Mutating a nanobody against a Planctomycetota lipoprotein

The target was the ABC-type transport auxiliary lipoprotein component domain-containing protein from Planctomycetota.

Target sequence: MKKLALILAIAVMGATLSGCGKSQQGYSNQFLYPDNVESVYVEMFQNDTFRRGLEYELTDALAKRIEAETPYKIISDRDLADTVISGKIIDWDNDVLAYERQTGRPMEEQAEVVAVVNWKNLKTGQLMISEKRVSDSMTFSEWLNQSFNYASVVAANRLAERIVEQMQTKW

Starting nanobody, numbered sequentially along the chain: EVQLVESGGGLVQPGRSLTLSCAASGFTLESYYAGWYRQAPGKQRELVAAIYDDDIYYADSVKGRFTISRDNAKNSIYLQMNSLRPEDTALYYCAAEDPSIGRTYWGQGTQVTVSS

Predicted starting complex, target first:
Amino acid sequence: MKKLALILAIAVMGATLSGCGKSQQGYSNQFLYPDNVESVYVEMFQNDTFRRGLEYELTDALAKRIEAETPYKIISDRDLADTVISGKIIDWDNDVLAYERQTGRPMEEQAEVVAVVNWKNLKTGQLMISEKRVSDSMTFSEWLNQSFNYASVVAANRLAERIVEQMQTKW
Amino acid sequence: EVQLVESGGGLVQPGRSLTLSCAASGFTLESYYAGWYRQAPGKQRELVAAIYDDDIYYADSVKGRFTISRDNAKNSIYLQMNSLRPEDTALYYCAAEDPSIGRTYWGQGTQVTVSS
């Protein structure tokens, strides 16, 4: 009886001391993401669109977001990584949403980018994400001096965020 | 009416060559991204080769064997396919994309089959 009470008191004090400050254990991103792996190799995405260079923007944005928003380490050597994330950009569409009445020039446009994503455990062969279609879009306007290049960079960053969301455990 | 019409597909033995043609009508192909996609049964469609202005792209699987070209006078693109392999067997599509609005036009495809 007395030993159990002492253990409970120590546990409460220990939790209080380690829990003060940053609350790292209470809401750490490790609960949002699988904990059976620790590292990711981000393979250069393939690009099956006519828009060359988009794969570099997406791959770079994805690596940065994984490092910033997940518990995983980015590893530059595939042989040393626990997992690989890979994929292919399969579509890039631009639509004009509005035209100026007098000139017929575009006023507002939307760019959409679509990728198929895989995330594989290299030690077990498990596909943690298997051929998942992920997309995002960005509106832009020459009235706001926003170019197509602006839209492509933002769209790549948004798509990287959508991909990181797919890495989360389902609740 | 906007059209892309492929031709030149067929059955061919491994190691042989084929030339695919794509004639465009209803728009000027020179101003567009243009290229060739292929899709084998049960696989995703993939970009094989593309041309825009002076820039040319090839997929790694076809580099050194395939050559894309454009003839502006005939409003056409071509794909010269040399040293054909069984894995090149697919339905080949011509495609063109308007760079200003991102609209893509597709041909109906031409079958290429490489087998002995």
């Amino acid at each position: 009886m007395k030993k159990l009470a002492l253990i409970l008191a120590i546990a409460v004090m220990g939790a209080t001391l380690s829990g003060c400050g940053k609350s790292q254990q209470g809401y750490s991103n490790q609960f949002l993401y699988p904990d059976n792996v620790e590292s990711v190799y981000v393979e250069m995405f393939q690009n099956d669109t006519f828009r060359r260079g988009l794969e570099y923007e997406l791959t770079d944005a994805l690596a940065k977001r994984i490092e910033a928003e997940t518990p995983y380490k980015i590893i530059s050597d595939r042989d040393l990584a626990d997992t690989v994330i890979s994929g292919k950009i399969i579509d890039w569409d631009n639509d004009v949403l509005a035209y100026e009445r007098q000139t017929g020039r575009p006023m507002e446009e939307q760019a959409e980018v679509v990728a198929v994503v895989n995330w594989k455990n290299l030690k077990t062969g498990q596909l943690m994400i298997s051929e998942k279609r992920v997309s995002d879009s960005m509106t832009f306007s020459e009235w706001l001096n926003q170019s197509f290049n602006y839209a492509s960079v933002v769209a790549a960053n948004r798509l990287a965020e959508r991909i990181v969301e797919q890495m989360q455990t389902k609740w | 009416e906007v059209q892309l019409v492929e031709s030149g597909g067929g059955l061919v033995q491994p190691g042989r060559s084929l030339t695919l043609s794509c004639a465009a009508s209803g728009f000027t192909l020179e101003s567009y991204y243009a290229g060739w996609y292929r899709q084998a049964p049960g696989k995703q469609r993939e970009l094989v080769a593309a041309i825009y202005d002076d820039d040319i792209y090839y997929a790694d699987s076809v580099k050194g064997r395939f050559t894309i070209s454009r003839d502006n006078a005939k409003n056409s693109i071509y794909l010269q396919m040399n040293s054909l392999r069984p894995e090149d067997t697919a339905l080949y599509y011509c495609a063109a994309e308007d760079p200003s609005i991102g609209r893509t036009y597709w041909g109906q495809g031409t079958q290429v089959t490489v087998s002995s």

All structures and outcomes here were computed, and none was confirmed by experiment.

The first step made Ser100Asp and Ile101Thr in the binder's CDR3. Ser100 had no lasting contact, and Ile101 only grazed target Asn94. The pair was predicted to outperform the starting design and became the running best. Asp100 brushed target Arg51 and Phe148, while the Thr101 backbone hydrogen-bonded to Asn94. That bond may have anchored the loop, though neither mutation was tested alone.

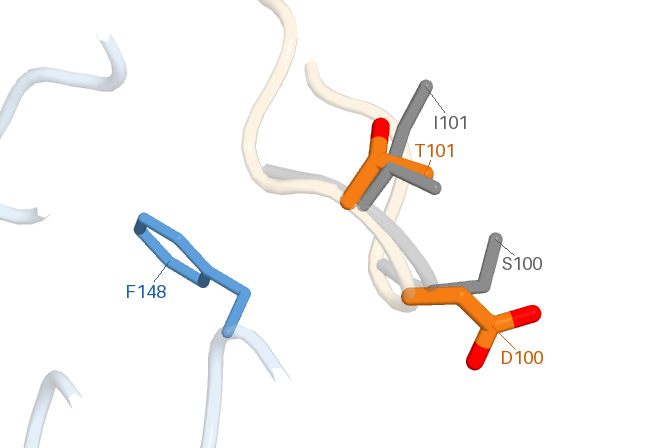
Ile101Thr and Ser100Asp near target Phe148, with the old binder laid onto the new pose, old side chains gray, new ones orange and the target blue. Throughout, dashed lines are the polar contacts of just the one model drawn; the text follows the consensus of the predictions, so the two can differ.

Next came Tyr33Glu, Tyr57Gln and Ala95Phe. Tyr33 had rested against target Phe50 and Arg51, Tyr57 against target Arg52, and Ala95 against Phe50. With these mutations, binding was expected to be severely compromised. No reliable pose emerged, so I could only suspect that Phe50 tolerated a neighbouring charge or extra bulk poorly.

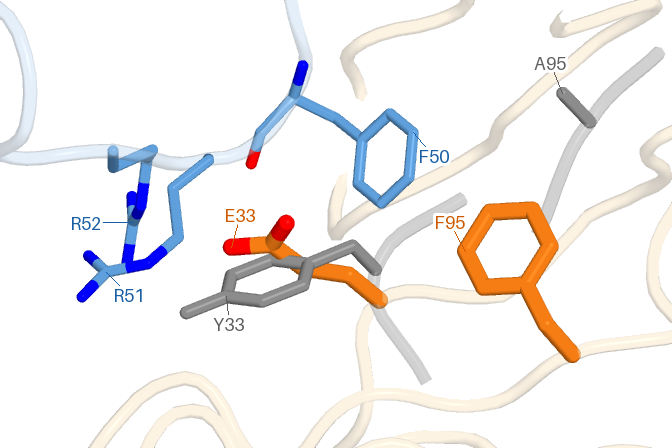
Tyr33Glu and Ala95Phe with target Phe50, Arg51 and Arg52.

The third step combined Ala34Val in CDR1 with Glu97Gln in CDR3. Ala34 had just reached target Phe50, while Glu97 lay against that ring and formed a salt bridge with target Arg51. For binding, the pair was predicted to be beneficial, and it was carried forward. Val34 stayed marginal, but Gln97 packed against both Phe50 and target Trp92 and hydrogen-bonded to the Trp92 backbone.

Binder Tyr33, Asp98 and Pro99 gave up interactions with Arg51. Instead, Tyr33 met Trp92, Thr104 bonded to target Asp93, and Gly102 paired backbone to backbone with target Asn94. An amide can donate a hydrogen bond to a backbone carbonyl, as a carboxylate cannot, which may have drawn CDR3 onto this target strand.

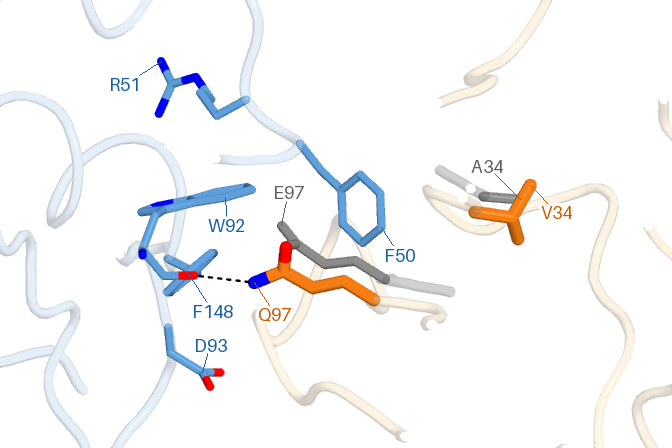
Glu97Gln and Ala34Val with target Phe50, Arg51, Trp92, Asp93 and Phe148.

Val34Asp and Gly102Tyr then replaced the valine at the fringe of target Phe50 and the glycine paired with target Asn94. The variant was predicted to fall far below the running best. Tyr102 lay against target Arg51, Asn94 and Phe148 without the backbone bond. Binder Tyr33 returned from Trp92 to Arg51, and binder Leu47 and Tyr57 came off target Phe50 and Arg52, respectively. The ring may have displaced the loop, or the charge may have unsettled CDR1.

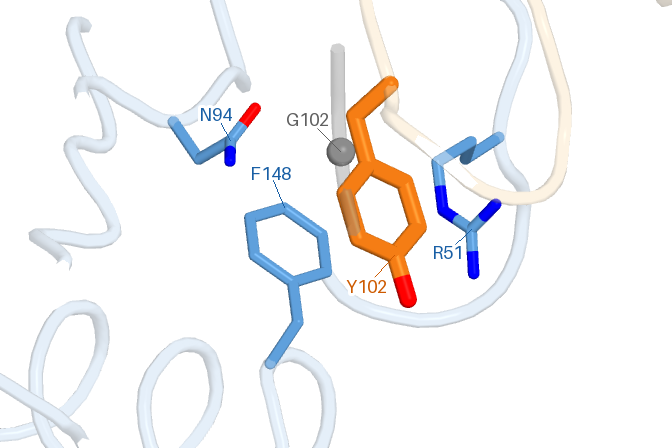
Gly102Tyr with target Arg51, Asn94 and Phe148.

The fifth step made Val34Ala, Gln97Tyr and Gly102Arg. Val34 had skimmed target Phe50, Gln97 had held target Phe50 and Trp92, and Gly102 had bonded to target Asn94. If these were adopted, modelled binding would be badly weakened. Arg102 formed salt bridges with target Glu109 and Glu142, and Tyr97 still packed against both rings. However, the bond from position 97 to Trp92 was gone, as was binder Thr101's to Asn94. New charge pairs apparently could not replace that hold on the strand.

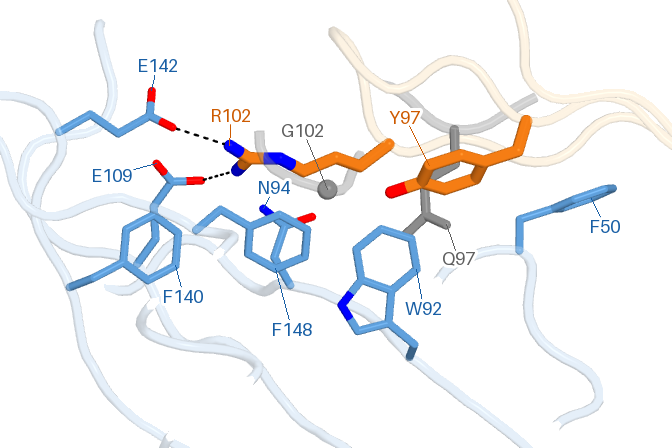
Gly102Arg and Gln97Tyr with target Phe50, Trp92, Asn94, Glu109, Phe140, Glu142 and Phe148.

Tyr57His and Gln97Asp altered the tyrosine lying on target Arg52 and the glutamine bonded to target Trp92. Together they were computed to be strongly detrimental. His57 made only glancing contacts, and Asp97 left Trp92 for a salt bridge with target Arg51. Binder Gly102 lost its bond to Asn94, and framework Tyr37 its bond to target Asp48. As with the original glutamate, an acid at 97 seemed to steer CDR3 toward Arg51.

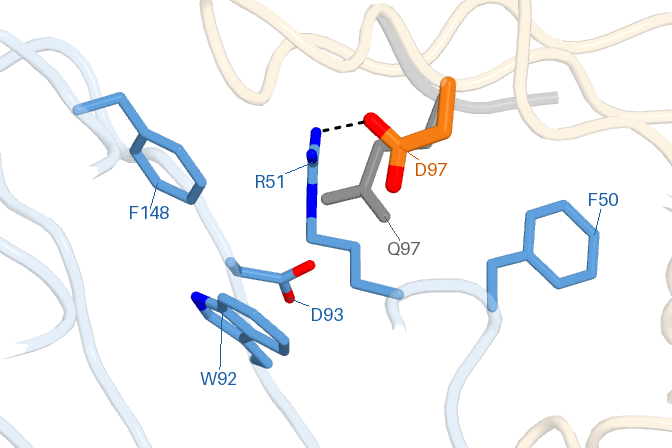
Gln97Asp with target Phe50, Arg51, Trp92, Asp93 and Phe148.

The seventh step introduced Tyr57Ile, Ala95Ser and Gly102Lys, at residues that had contacted target Arg52, Phe50 and Asn94, respectively. The set was predicted to underperform the running best by a wide margin. Its placement was too uncertain for contacts to explain why.

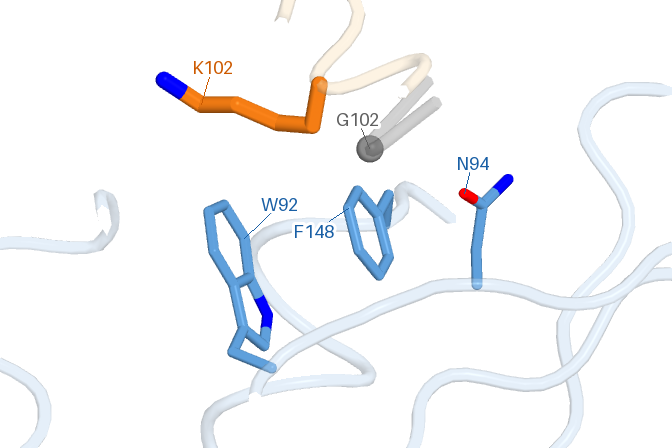
Gly102Lys with target Trp92, Asn94 and Phe148.

Val34Phe and Thr104Tyr followed. Val34 had lightly touched target Phe50, and Thr104 had hydrogen-bonded to target Asp93. With both in place, binding was expected to suffer. Tyr104 packed against Phe50 and Asp93 and bonded to the target's Trp92 backbone, while binder Gly102 lost its bond to Asn94. Phe34 gained no contact, and since this position usually faces the nanobody's core, its bulk may have been a burden.

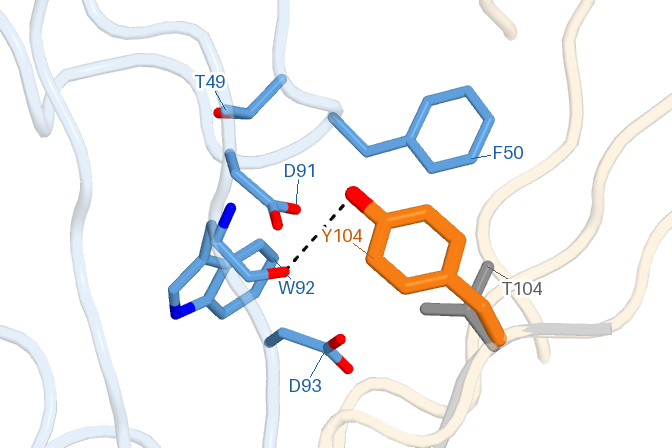
Thr104Tyr with target Thr49, Phe50, Asp91, Trp92 and Asp93.

The ninth step made Glu30Ser and Asp100Val. Glu30 had no persistent partner, and Asp100 only brushed target Phe148. For predicted binding the pair was neutral, and it was not kept. Ser30 and Val100 were just as peripheral, suggesting that neither acid mattered much.

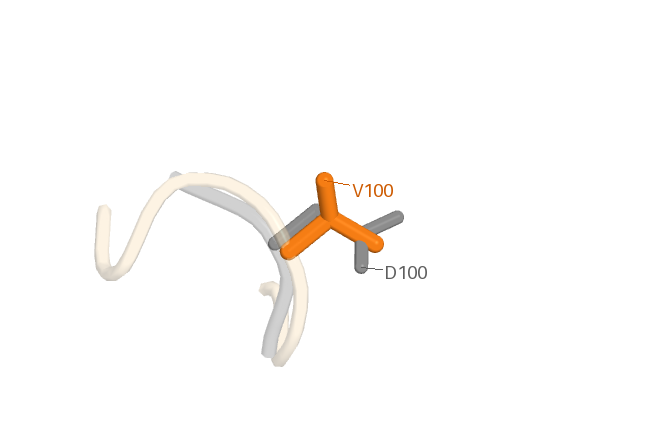
Asp100Val, with no target residue near enough to draw.

Then came Leu29Val, Asp98Asn and Thr104Lys. Of the old residues, only Thr104 had a steady contact, its bond to target Asp93. The set was predicted to outperform the running best and replaced it. Lys104 formed a salt bridge with target Asp91 and bonded to the target's Trp92 backbone, while binder Gly102 lost its bond to Asn94. The Tyr104 variant had made the same exchange of backbone bonds, so the charge pair was a plausible advantage. Val29 and Asn98 stayed off the target but could have helped indirectly.

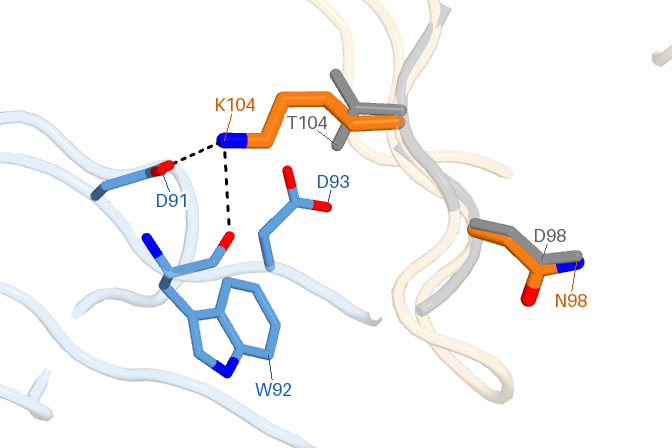
Thr104Lys and Asp98Asn with target Asp91, Trp92 and Asp93.

The eleventh step paired Gly102Ser with Arg103Lys. Gly102 by now only skirted target Asp93, Asn94 and Phe148, and Arg103 leaned on Asn94. Had these been kept, computed binding would have been weaker. Ser102 gained packing and a bond to the Asn94 backbone, but Lys103 made no steady contact, and binder Lys104 lost its bond to Trp92. Even these modest changes seemed to disturb how the loop lay along the strand.

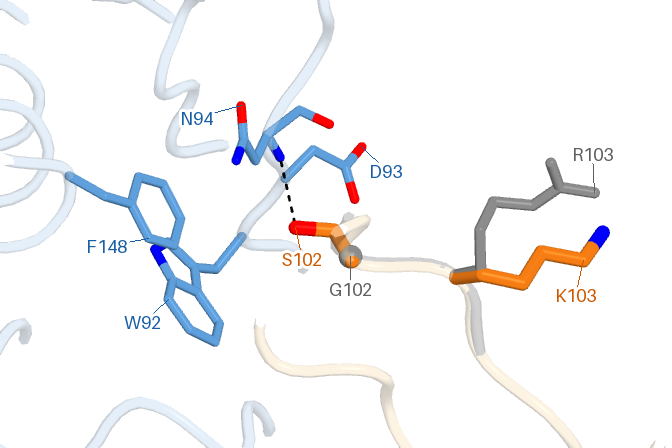
Gly102Ser and Arg103Lys with target Trp92, Asp93, Asn94 and Phe148, the old binder laid onto the new pose.

Gln97Tyr and Pro99Trp put large rings into CDR3. Gln97 had engaged target Phe50 and Trp92, and Pro99 had grazed target Phe148. The combination was predicted to be highly detrimental. There was no trustworthy pose to interpret, although the result agreed with the earlier Tyr97 variant.

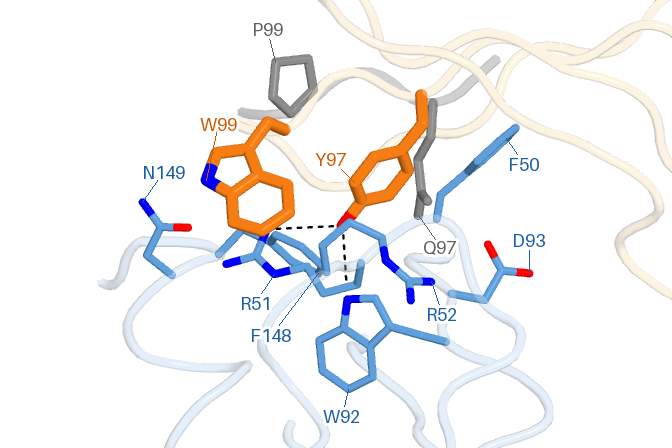
Gln97Tyr and Pro99Trp with target Phe50, Arg51, Arg52, Trp92, Asp93, Phe148 and Asn149.

The thirteenth step made Ala50Val in CDR2 and Arg103His in CDR3. Binder Ala50 had sat against target Phe50, and Arg103 against target Asn94. The variant was predicted to roughly match the running best, which stayed in place. Both contacts survived, and His103 added hydrogen bonds to Asn94 and target Glu109. These positions appeared to allow some variation, though the added bonds brought no evident net gain.

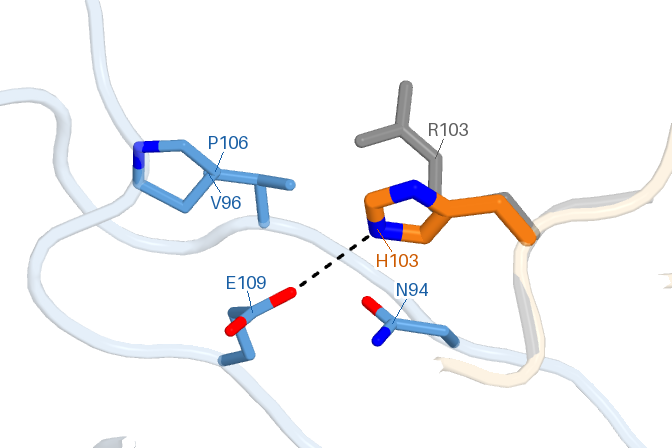
Arg103His with target Asn94, Val96, Pro106 and Glu109.

Tyr33Phe, Asp100Glu and Gly102Tyr came next. Tyr33 had packed against target Phe50 and Trp92, Asp100 had brushed target Phe148, and Gly102 had skirted target Asp93, Asn94 and Phe148. With this set, binding was expected to be greatly impaired. Phe33 kept only Phe50, Glu100 had no stable partner, and Tyr102 pressed against Trp92, Asn94 and Phe148. Binder Leu47 came off Phe50, as in the earlier Tyr102 variant, and Arg103 came off Asn94. Bulk at 102 may have gained local contact at the expense of the wider fit.

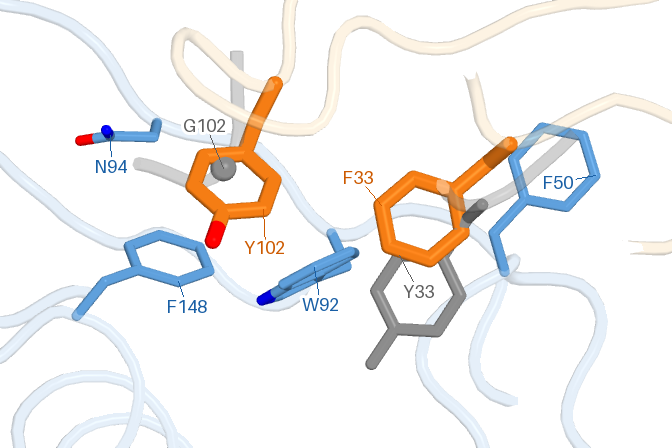
Gly102Tyr and Tyr33Phe with target Phe50, Trp92, Asn94 and Phe148.

The fifteenth step made Val34Ala, Gln97Leu and Asp100Leu. Val34 and Asp100 had been marginal neighbours of target Phe50 and Phe148, respectively, whereas Gln97 had packed against Phe50 and target Trp92 and bonded to the latter's backbone. For modelled binding, the set was very damaging. Ala34 and Leu100 remained peripheral, and binder Arg103 left Asn94. Leu97 kept both aromatic contacts but could not supply the hydrogen bond, suggesting that packing alone was insufficient there.

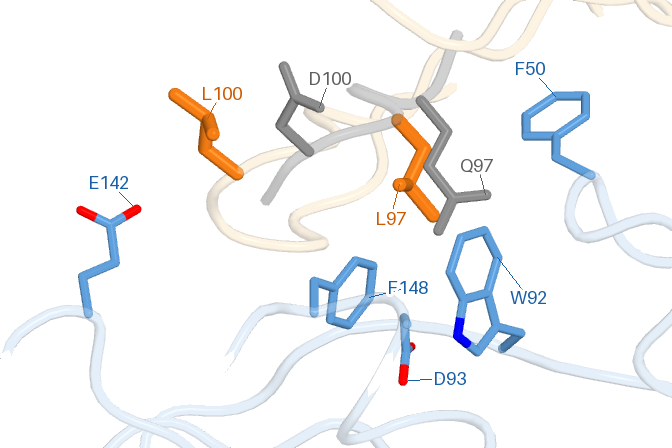
Gln97Leu and Asp100Leu with target Phe50, Trp92, Asp93, Glu142 and Phe148.

Tyr33Phe and Gln97Leu were then combined, removing polar groups from residues that had both spanned target Phe50 and Trp92. The pair was predicted to trail far behind the running best. The pose shifted, and neither new residue held a steady contact. Binder Tyr37 and Leu47 lost their interactions with target Asp48, and Thr101 its bond to Asn94. The hydroxyl, the amide or both had probably helped orient the whole nanobody.

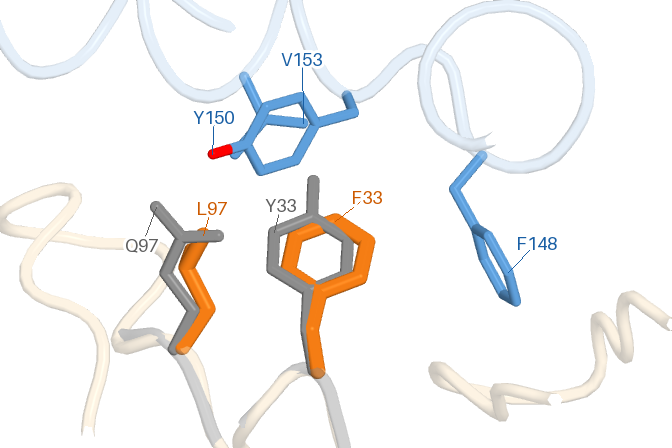
Tyr33Phe and Gln97Leu with target Phe148, Tyr150 and Val153, the old binder laid onto the new pose.

The seventeenth step made Thr28Ala and Tyr32Trp in CDR1 and Asp53Lys in CDR2, all at residues without lasting target contact. If they were adopted, predicted binding would be essentially untouched, and the running best stood. The new side chains also stayed clear of the target, which likely explained the tolerance.

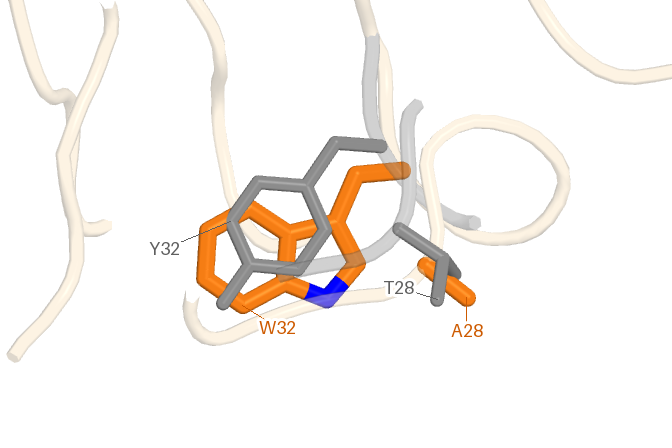
Thr28Ala and Tyr32Trp, with no target residue near enough to draw.

The best design overall came from the tenth step and carried Leu29Val, Ala34Val, Glu97Gln, Asp98Asn, Ser100Asp, Ile101Thr and Thr104Lys. It was predicted to bind far better than the start, with a confidently modelled interface.

Final sequence: EVQLVESGGGLVQPGRSLTLSCAASGFTVESYYVGWYRQAPGKQRELVAAIYDDDIYYADSVKGRFTISRDNAKNSIYLQMNSLRPEDTALYYCAAQNPDTGRKYWGQGTQVTVSS

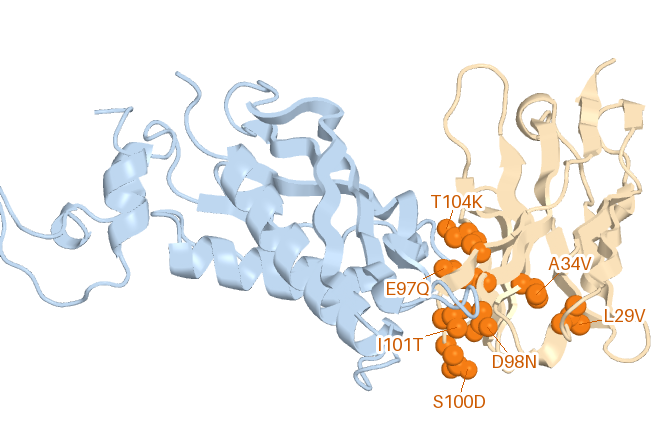
The whole final complex, with the target pale blue, the binder pale orange and side chains that differ from the start as orange spheres.

The predictions favored a binder that surrounded target Phe50 and laid CDR3 along the target strand from Asp91 to Asn94. Because mutations always came in groups, each positional preference remained an inference. Phe50 was enclosed by binder Tyr33, Tyr37 and Leu47, with small side chains at 95 and 50, the latter accepting alanine or valine. Tyr37 and Leu47 also held target Asp48, and Tyr57 covered target Arg52. Along the strand, the preferred residues were glutamine at 97, for both packing and a bond to the Trp92 backbone, and lysine at 104 opposite Asp91. Asn94 was served by the Thr101 backbone and by arginine or histidine at 103, with glycine best left at 102.

The predictions disfavored sets that put an acid, leucine or tyrosine at binder position 97, added any tested side chain at 102, placed aspartate or phenylalanine at 34, or replaced Tyr33, Tyr57 or Ala95. Pairing with target Arg51 at the expense of Trp92 also fared poorly. Binder positions 28, 30, 32, 53 and 100, with little or no target contact, offered the most room for change.